A lone tryptophan sits at the start of an exposed strand in eukaryotic translation initiation factor 6, the target here. That strand, with nearby loops and helices, forms the site for a 92-residue minibinder.

Target sequence: MAGNRHGLLVPATTTDQELQHLRNSLPDSVAMQRVEERLSALGNVIACNDYVALVHPDIDRETEEIIADVLQVEVFRQTVANNVLVGSYCALSNQGALVHPKTSIQAQDELSSLLQVPLVAGTVNRGSDVIGAGLVVNDWCAFIGLDTSATEVSVIEAAFKLQGQDTSAIAGMRDTLIDQFA

Starting binder: NHYKNGVRVAIGVLIKNEPDNKPVTIITYIKDKHGDEQGNIILIKLGNKDRTIPLRFITKDGKMVVDIDIKIKVKPDDIKVDVDVDIRPANQ

Predicted complex (target, then binder):
Amino acid sequence: MAGNRHGLLVPATTTDQELQHLRNSLPDSVAMQRVEERLSALGNVIACNDYVALVHPDIDRETEEIIADVLQVEVFRQTVANNVLVGSYCALSNQGALVHPKTSIQAQDELSSLLQVPLVAGTVNRGSDVIGAGLVVNDWCAFIGLDTSATEVSVIEAAFKLQGQDTSAIAGMRDTLIDQFA
Amino acid sequence: NHYKNGVRVAIGVLIKNEPDNKPVTIITYIKDKHGDEQGNIILIKLGNKDRTIPLRFITKDGKMVVDIDIKIKVKPDDIKVDVDVDIRPANQ
């Protein structure tokens, strides 16, 4: 799936029951549409916020138009660190972005200009460059993989404007919870 | 802390009640009977708004489901977090 405040794109294999459950769970203002995408899962081919989407360079033009219409975004065909699966290698909000750590400074500047948000290169899950597997974020919340280091959490907090807790306190709490079941 | 059928769940909560930014951090940790670990670090910026966060984890062997329901209520001088954990077989 890929979505923002305006819309949600779901896999073509989504059942009518699943679609109805999503409809009942979402505000009426959120458009929903099934999309057939053969290249990869939708979450791997699309990275978006409420204003912009980065998409796999080889996505069909018809699919690009559906993305632009349903999500109400400007769509850009891009790679992230020479990877076509942009949704796997970056995370976006309306306040910031985290991208693959090997993204060149020139590419970071280009992406930041397209996205119109501050952008940082980094990792999750103690050095993973697959950002989309270890981080889900919006403007008020981030879900981060449990293995993520205190340093990686600090970068995420700063990039997405979610600063609040001392990252050493976060790491200490995690270690305490793990030790309970050692 | 919750135990059922060899599945263990621990949840940690860190709260700051600041005037304009009410950050809450939640750490979920799940260990199944095979020693496989799952969980998240969840960063939340509340403002003055209550939040409900439903979480679902499926064990690696696919036999058990863990549902965690986190309700965060913002009060004038306090933030209250209620956590409900349900551990059940996946065929329910």
């Amino acid at each position: 799936m890929a979505g923002n405040r305006h819309g949600l794109l779901v896999p073509a294999t989504t059942t009518d029951q699943e679609l109805q459950h999503l409809r009942n769970s979402l505000p009426d203002s959120v458009a929903m549409q099934r999309v057939e995408e053969r290249l990869s899962a939708l979450g791997n081919v699309i990275a978006c916020n409420d204003y912009v989407a980065l998409v796999h360079p080889d996505i069909d033009r018809e699919t690009e138009e559906i993305i632009a219409d349903v999500l109400q975004v400007e769509v850009f065909r891009q790679t992230v660190a020479n990877n076509v699966l942009v949704g796997s290698y970056c995370a976006l909000s309306n306040q910031g972005a985290l991208v693959h750590p090997k993204t060149s400074i020139q590419a970071q500047d280009e992406l930041s200009s397209l996205l119109q948000v501050p952008l940082v290169a980094g990792t999750v899950n103690r050095g993973s460059d697959v950002i989309g597997a270890g981080l889900v974020v919006n403007d008020w919340c981030a879900f981060i993989g449990l293995d993520t280091s205190a340093t990686e959490v600090s970068v995420i907090e700063a990039a997405f404007k979610l600063q609040g807790q001392d990252t050493s306190a976060i790491a200490g709490m995690r270690d305490t919870l793990i030790d309970q079941f050692a | 802390n919750h135990y059922k059928n060899g599945v263990r769940v621990a949840i940690g909560v860190l709260i700051k009640n600041e005037p304009d930014n009410k950050p809450v951090t939640i750490i979920t940790y799940i260990k199944d009977k095979h020693g496989d670990e799952q969980g998240n670090i969840i960063l939340i910026k509340l403002g003055n708004k209550d939040r409900t966060i439903p979480l679902r984890f499926i064990t690696k062997d696919g036999k058990m489901v863990v549902d965690i329901d986190i309700k965060i209520k913002v009060k004038p001088d306090d933030i209250k977090v209620d956590v409900d954990v349900d551990i059940r077989p996946a065929n329910q």

Every structure and effect described here comes from computational prediction, and none has been measured.

In the starting model, the binder's fourth strand pairs with the target backbone from W140 to L146, while its second and third strands cover the target from Q163 to F181. Mutations are always in the binder, and residues numbered above 92 are always the target's.

Problem: How does K45→N, in the fourth strand, affect the starting design?

Solution: It is predicted to weaken binding. Asparagine keeps the backbone pairing with target W140 and the hydrogen bond to the K161 backbone, and adds contacts with L162 and Q163. It no longer lies against W140, however, which suggests that lysine's long chain is worth more than those additions.

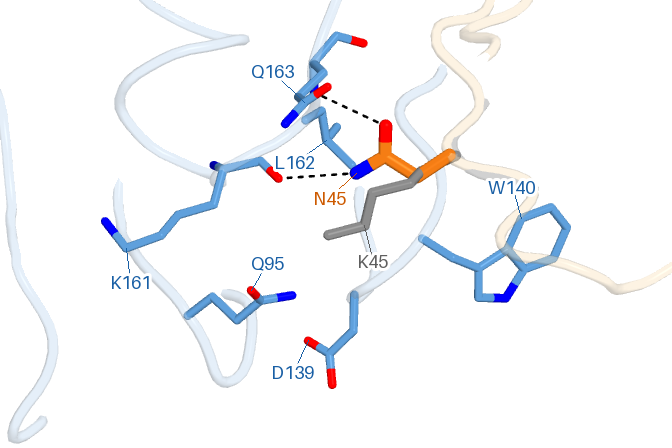
K45→N is shown near target W140, K161, L162 and Q163, with the old side chain gray, the new one orange and target residues blue. Dashes in these pictures mark polar contacts in a single prediction; a bond that most other predictions lack is treated as absent in the text.

Problem: What does K45→M do at the same position?

Solution: A large reduction in affinity is expected. The binder can no longer be placed reliably, so there are no new contacts to compare. Methionine is long but uncharged, so lysine's charged tip may matter as well as its reach.

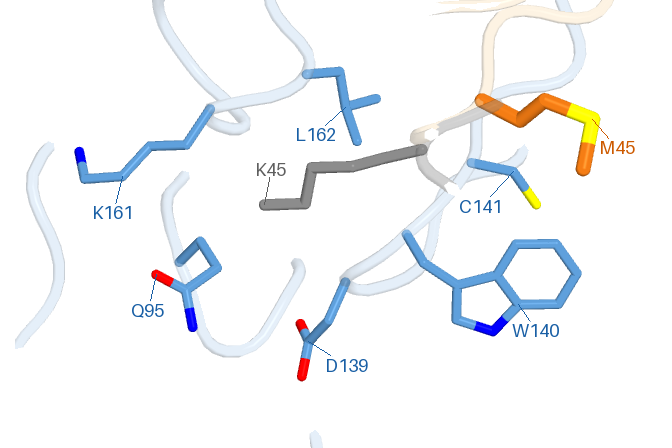
K45→M is shown beside target D139, W140 and K161.

Problem: What follows from N40→V, also in the fourth strand?

Solution: This mutation is expected to enhance affinity, and the variant becomes the running best. Asparagine's hydrogen bond to the target I144 backbone gives way to valine packing against F143. Valine suits a strand and probably extends the nonpolar cluster that binder I42, I53 and L55 form around that ring. Contacts shift elsewhere too: binder K45 gains target L162, and binder N1 loses its hydrogen bond to Q180.

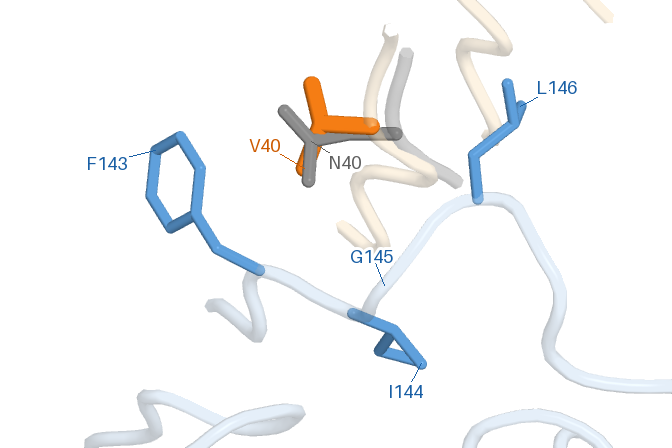
N40→V appears with target F143, I144 and L146.

Problem: With V40 carried forward, how does the loop mutation N1→D fare?

Solution: It is predicted to be deleterious. Asparagine only grazes target Q180 and F181 in the running best, and aspartate only grazes Q180. Such faint contacts do not explain the loss.

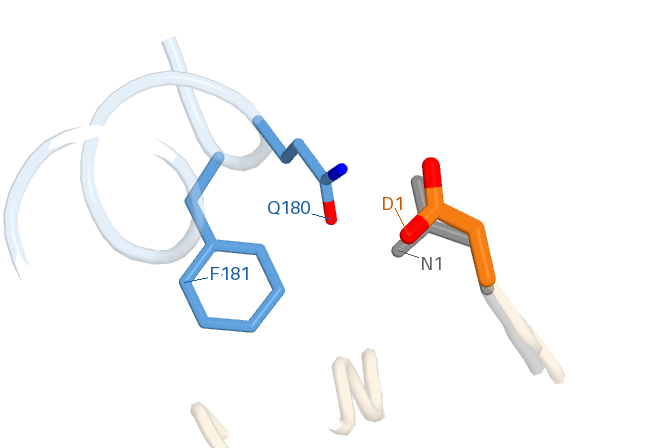
N1→D is drawn near target Q180 and F181.

Problem: What is the effect of V40→A?

Solution: Binding is predicted to weaken. Alanine gives up the packing against target F143 and merely brushes I144 and L146. Taken with the asparagine result, this implies that position 40 needs enough nonpolar bulk to reach the ring.

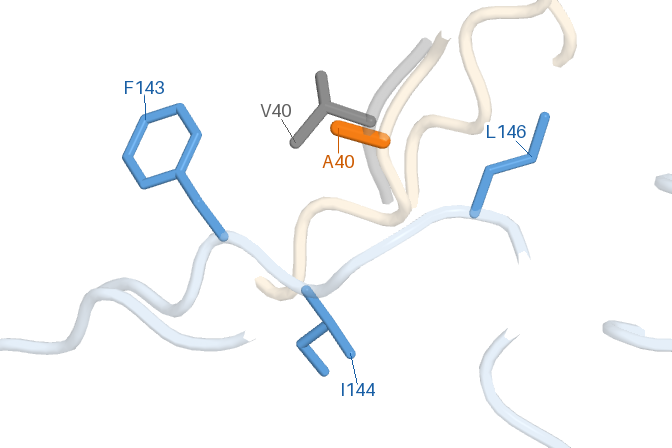
V40→A is shown with target F143, I144 and L146.

Problem: How does K45→N behave now that V40 is present?

Solution: Again it is expected to reduce affinity. The backbone pairing with target W140 survives, but lysine's packing against W140 and L162 disappears. Asparagine seems too short to cover the tryptophan in either background.

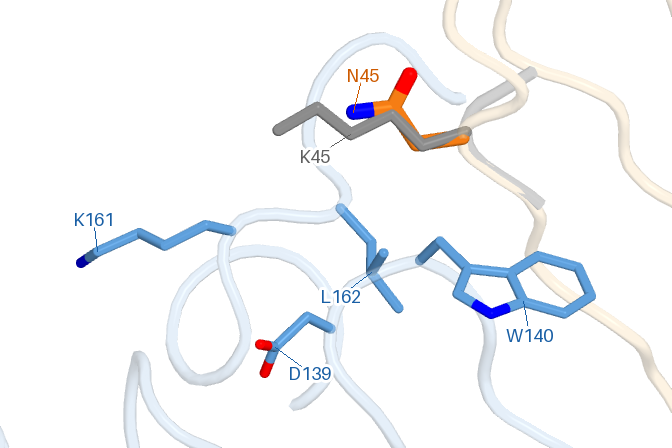
K45→N appears beside target W140, K161 and L162.

Problem: What happens with L14→M, in the second strand?

Solution: The mutation is predicted to be neutral, so leucine stays. Both side chains rest on target A169, I170 and M173, and methionine also reaches Q165. This largely nonpolar helical patch apparently accepts either shape.

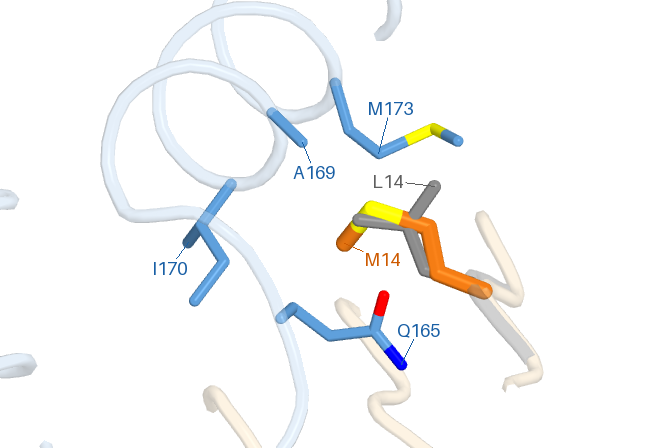
L14→M is drawn with target Q165, A169, I170 and M173.

Problem: How does R8→M, on the same strand, compare with the running best?

Solution: Expected affinity is about the same, and the variant is not kept. Methionine lies against target F181 just as arginine does. The contact probably relies on arginine's hydrocarbon stem more than on its charge.

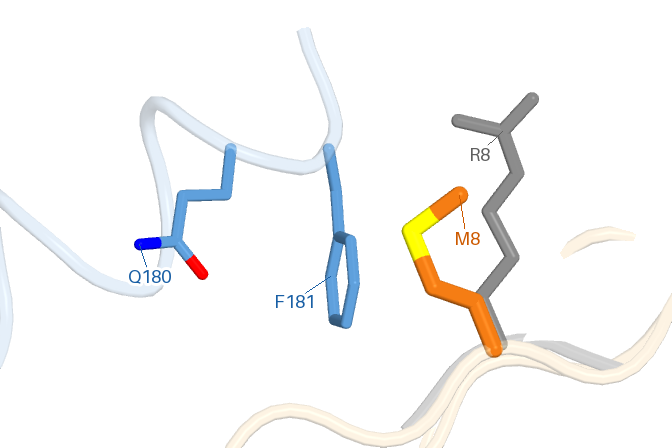
R8→M is shown near target Q180 and F181.

Problem: What does I27→M do in the third strand?

Solution: It is predicted to leave binding essentially unchanged, and isoleucine remains. Methionine preserves the packing against target M173, R174 and L177, presumably because its flexible chain can adapt to the same helical surface.

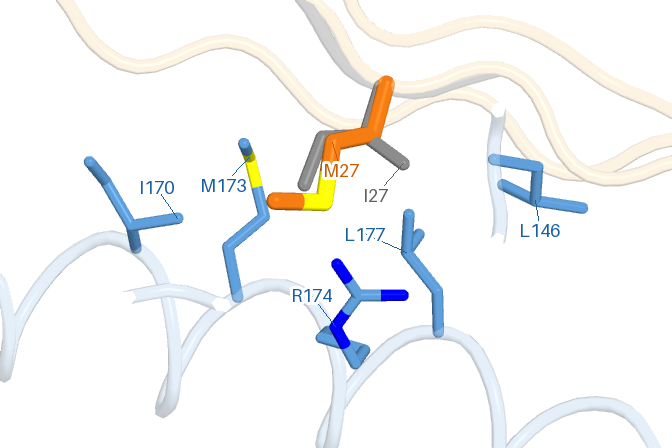
I27→M appears among target M173, R174 and L177.

Problem: What results from R51→N, in the fifth strand?

Solution: Reduced affinity is expected. Arginine leans on target W140, whereas asparagine makes no lasting contact with the target, and binder I27 also loses its contact with R174. Arginine's long chain and flat, charged end suit an aromatic face, which asparagine likely cannot reach.

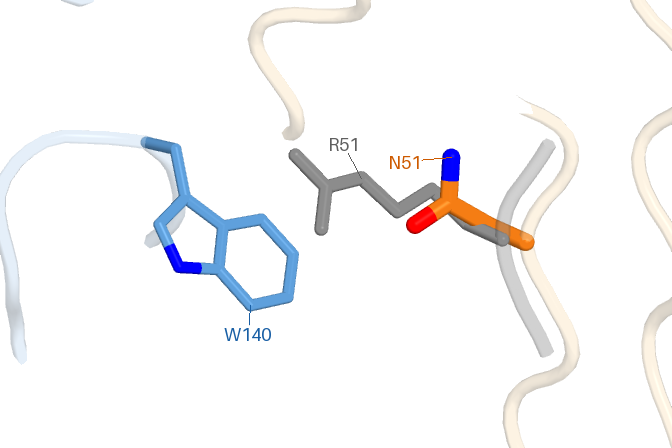
R51→N is drawn beside target W140.

Problem: How does the binder respond to R8→K?

Solution: A neutral effect is predicted, and arginine is retained. Lysine also packs against target F181, while neighboring contacts rearrange without evident net benefit. Arginine, methionine and lysine all perform alike here, suggesting that a long side chain is sufficient.

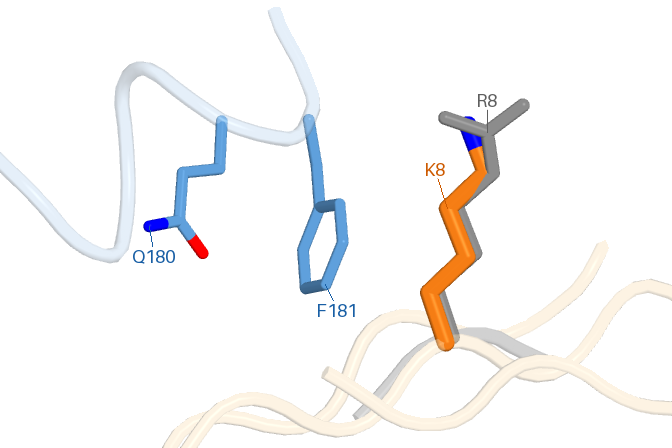
R8→K is shown with target Q180 and F181.

Problem: What comes of I27→L?

Solution: This mutation is predicted to weaken binding. Leucine keeps target R174 and L177 but trades M173 for L146, and elsewhere binder K45 loses L162. Isoleucine and methionine both reach M173, so leucine's different branching may direct its bulk away from a useful contact.

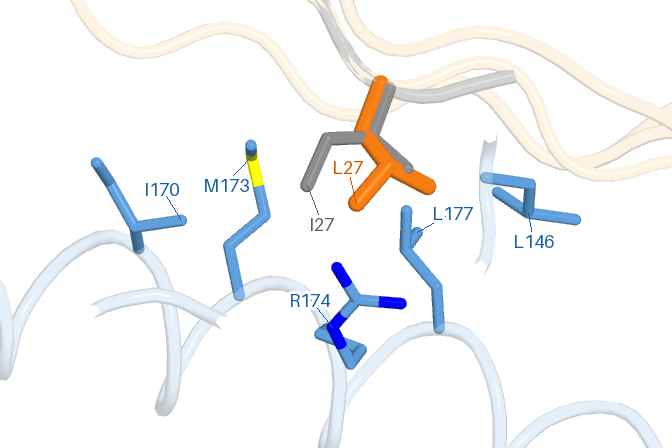
I27→L appears with target L146, M173, R174 and L177.

Problem: How does V9→R, in the second strand, fare?

Solution: It is predicted to be strongly deleterious. Valine hardly meets target F181, yet the arginine variant yields no trustworthy model of the complex. Direct contacts do not account for this, though a long, charged residue might disturb the binder's own sheet.

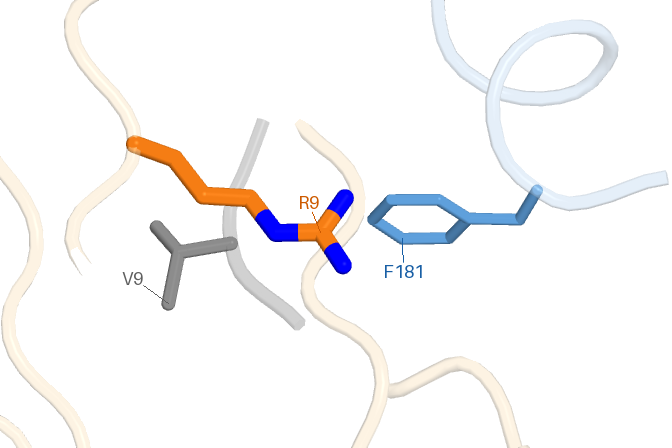
V9→R is overlaid on the earlier design's pose, near target F181.

Problem: What is the effect of I44→V, in the fourth strand?

Solution: Little change in affinity is expected, and the running best stands. Both residues pack against target W140. Valine keeps isoleucine's strand-favoring branch, and the missing carbon appears dispensable.

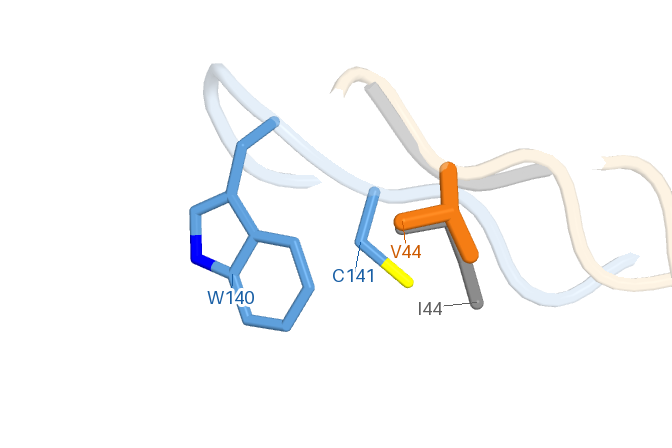
I44→V is drawn next to target W140 and C141.

Problem: What does Y29→P do in the third strand?

Solution: Binding is predicted to weaken sharply. Tyrosine spans target L146, I178 and F181, while the proline variant has no dependable bound arrangement. Proline removes both the aromatic ring and a backbone hydrogen-bond donor, so lost packing and a distorted strand may each contribute.

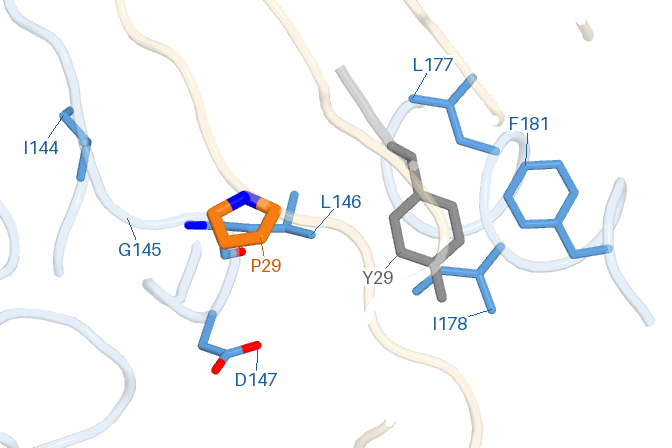
Y29→P is overlaid on the earlier design's pose, with target L146, I178 and F181.

Problem: What does P23→S do on that same strand?

Solution: It is predicted to be beneficial, and the variant becomes the running best. Proline rests on target G164 and has a backbone hydrogen bond with Q165. Serine drops the G164 packing and hydrogen-bonds to Q165. Among other shifts, binder T25 moves from Q165 to I170, and binder A10 regains L177. A small polar residue may suit this target loop, or removing proline may relax the binder strand.

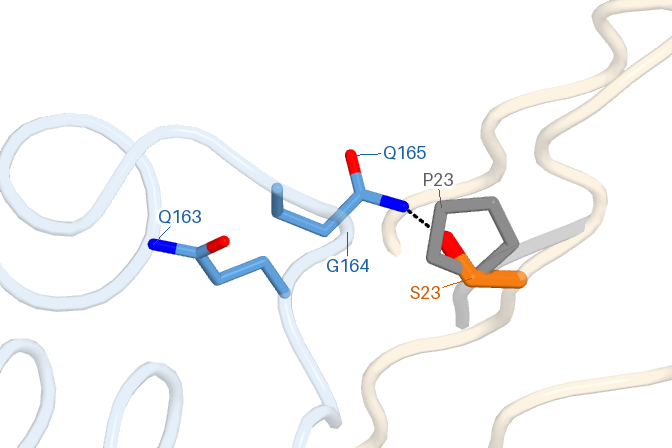
P23→S is shown beside target Q163, G164 and Q165.

The best design overall carries N40→V and P23→S. Its interface is modelled with confidence, and it is predicted to bind much more strongly than the starting design.

Final binder: NHYKNGVRVAIGVLIKNEPDNKSVTIITYIKDKHGDEQGVIILIKLGNKDRTIPLRFITKDGKMVVDIDIKIKVKPDDIKVDVDVDIRPANQ

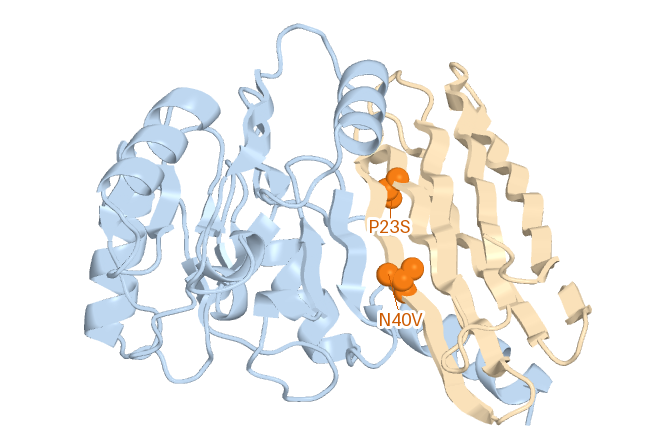
The whole final complex is shown with the target pale blue, the binder pale orange and the side chains from N40→V and P23→S as orange spheres.

The predictions favor a binder that pairs its backbone at positions 41, 43 and 45 with the target strand and covers the aromatic residues there. Target F143 calls for nonpolar side chains, with valine at binder position 40 joining I42, I53 and L55. Target W140 is best served by long, positively charged residues at binder positions 45 and 51, with isoleucine or valine at 44.

Against the target's helical surface, the models favor leucine or methionine at binder position 14, isoleucine or methionine at 27, tyrosine at 29 and a long side chain at 8. Serine is preferred to proline at 23, beside target Q165. The predictions argue against alanine or asparagine at 40, asparagine at 45 or 51, leucine at 27 and aspartate at 1, and most strongly against methionine at 45, arginine at 9 and proline at 29.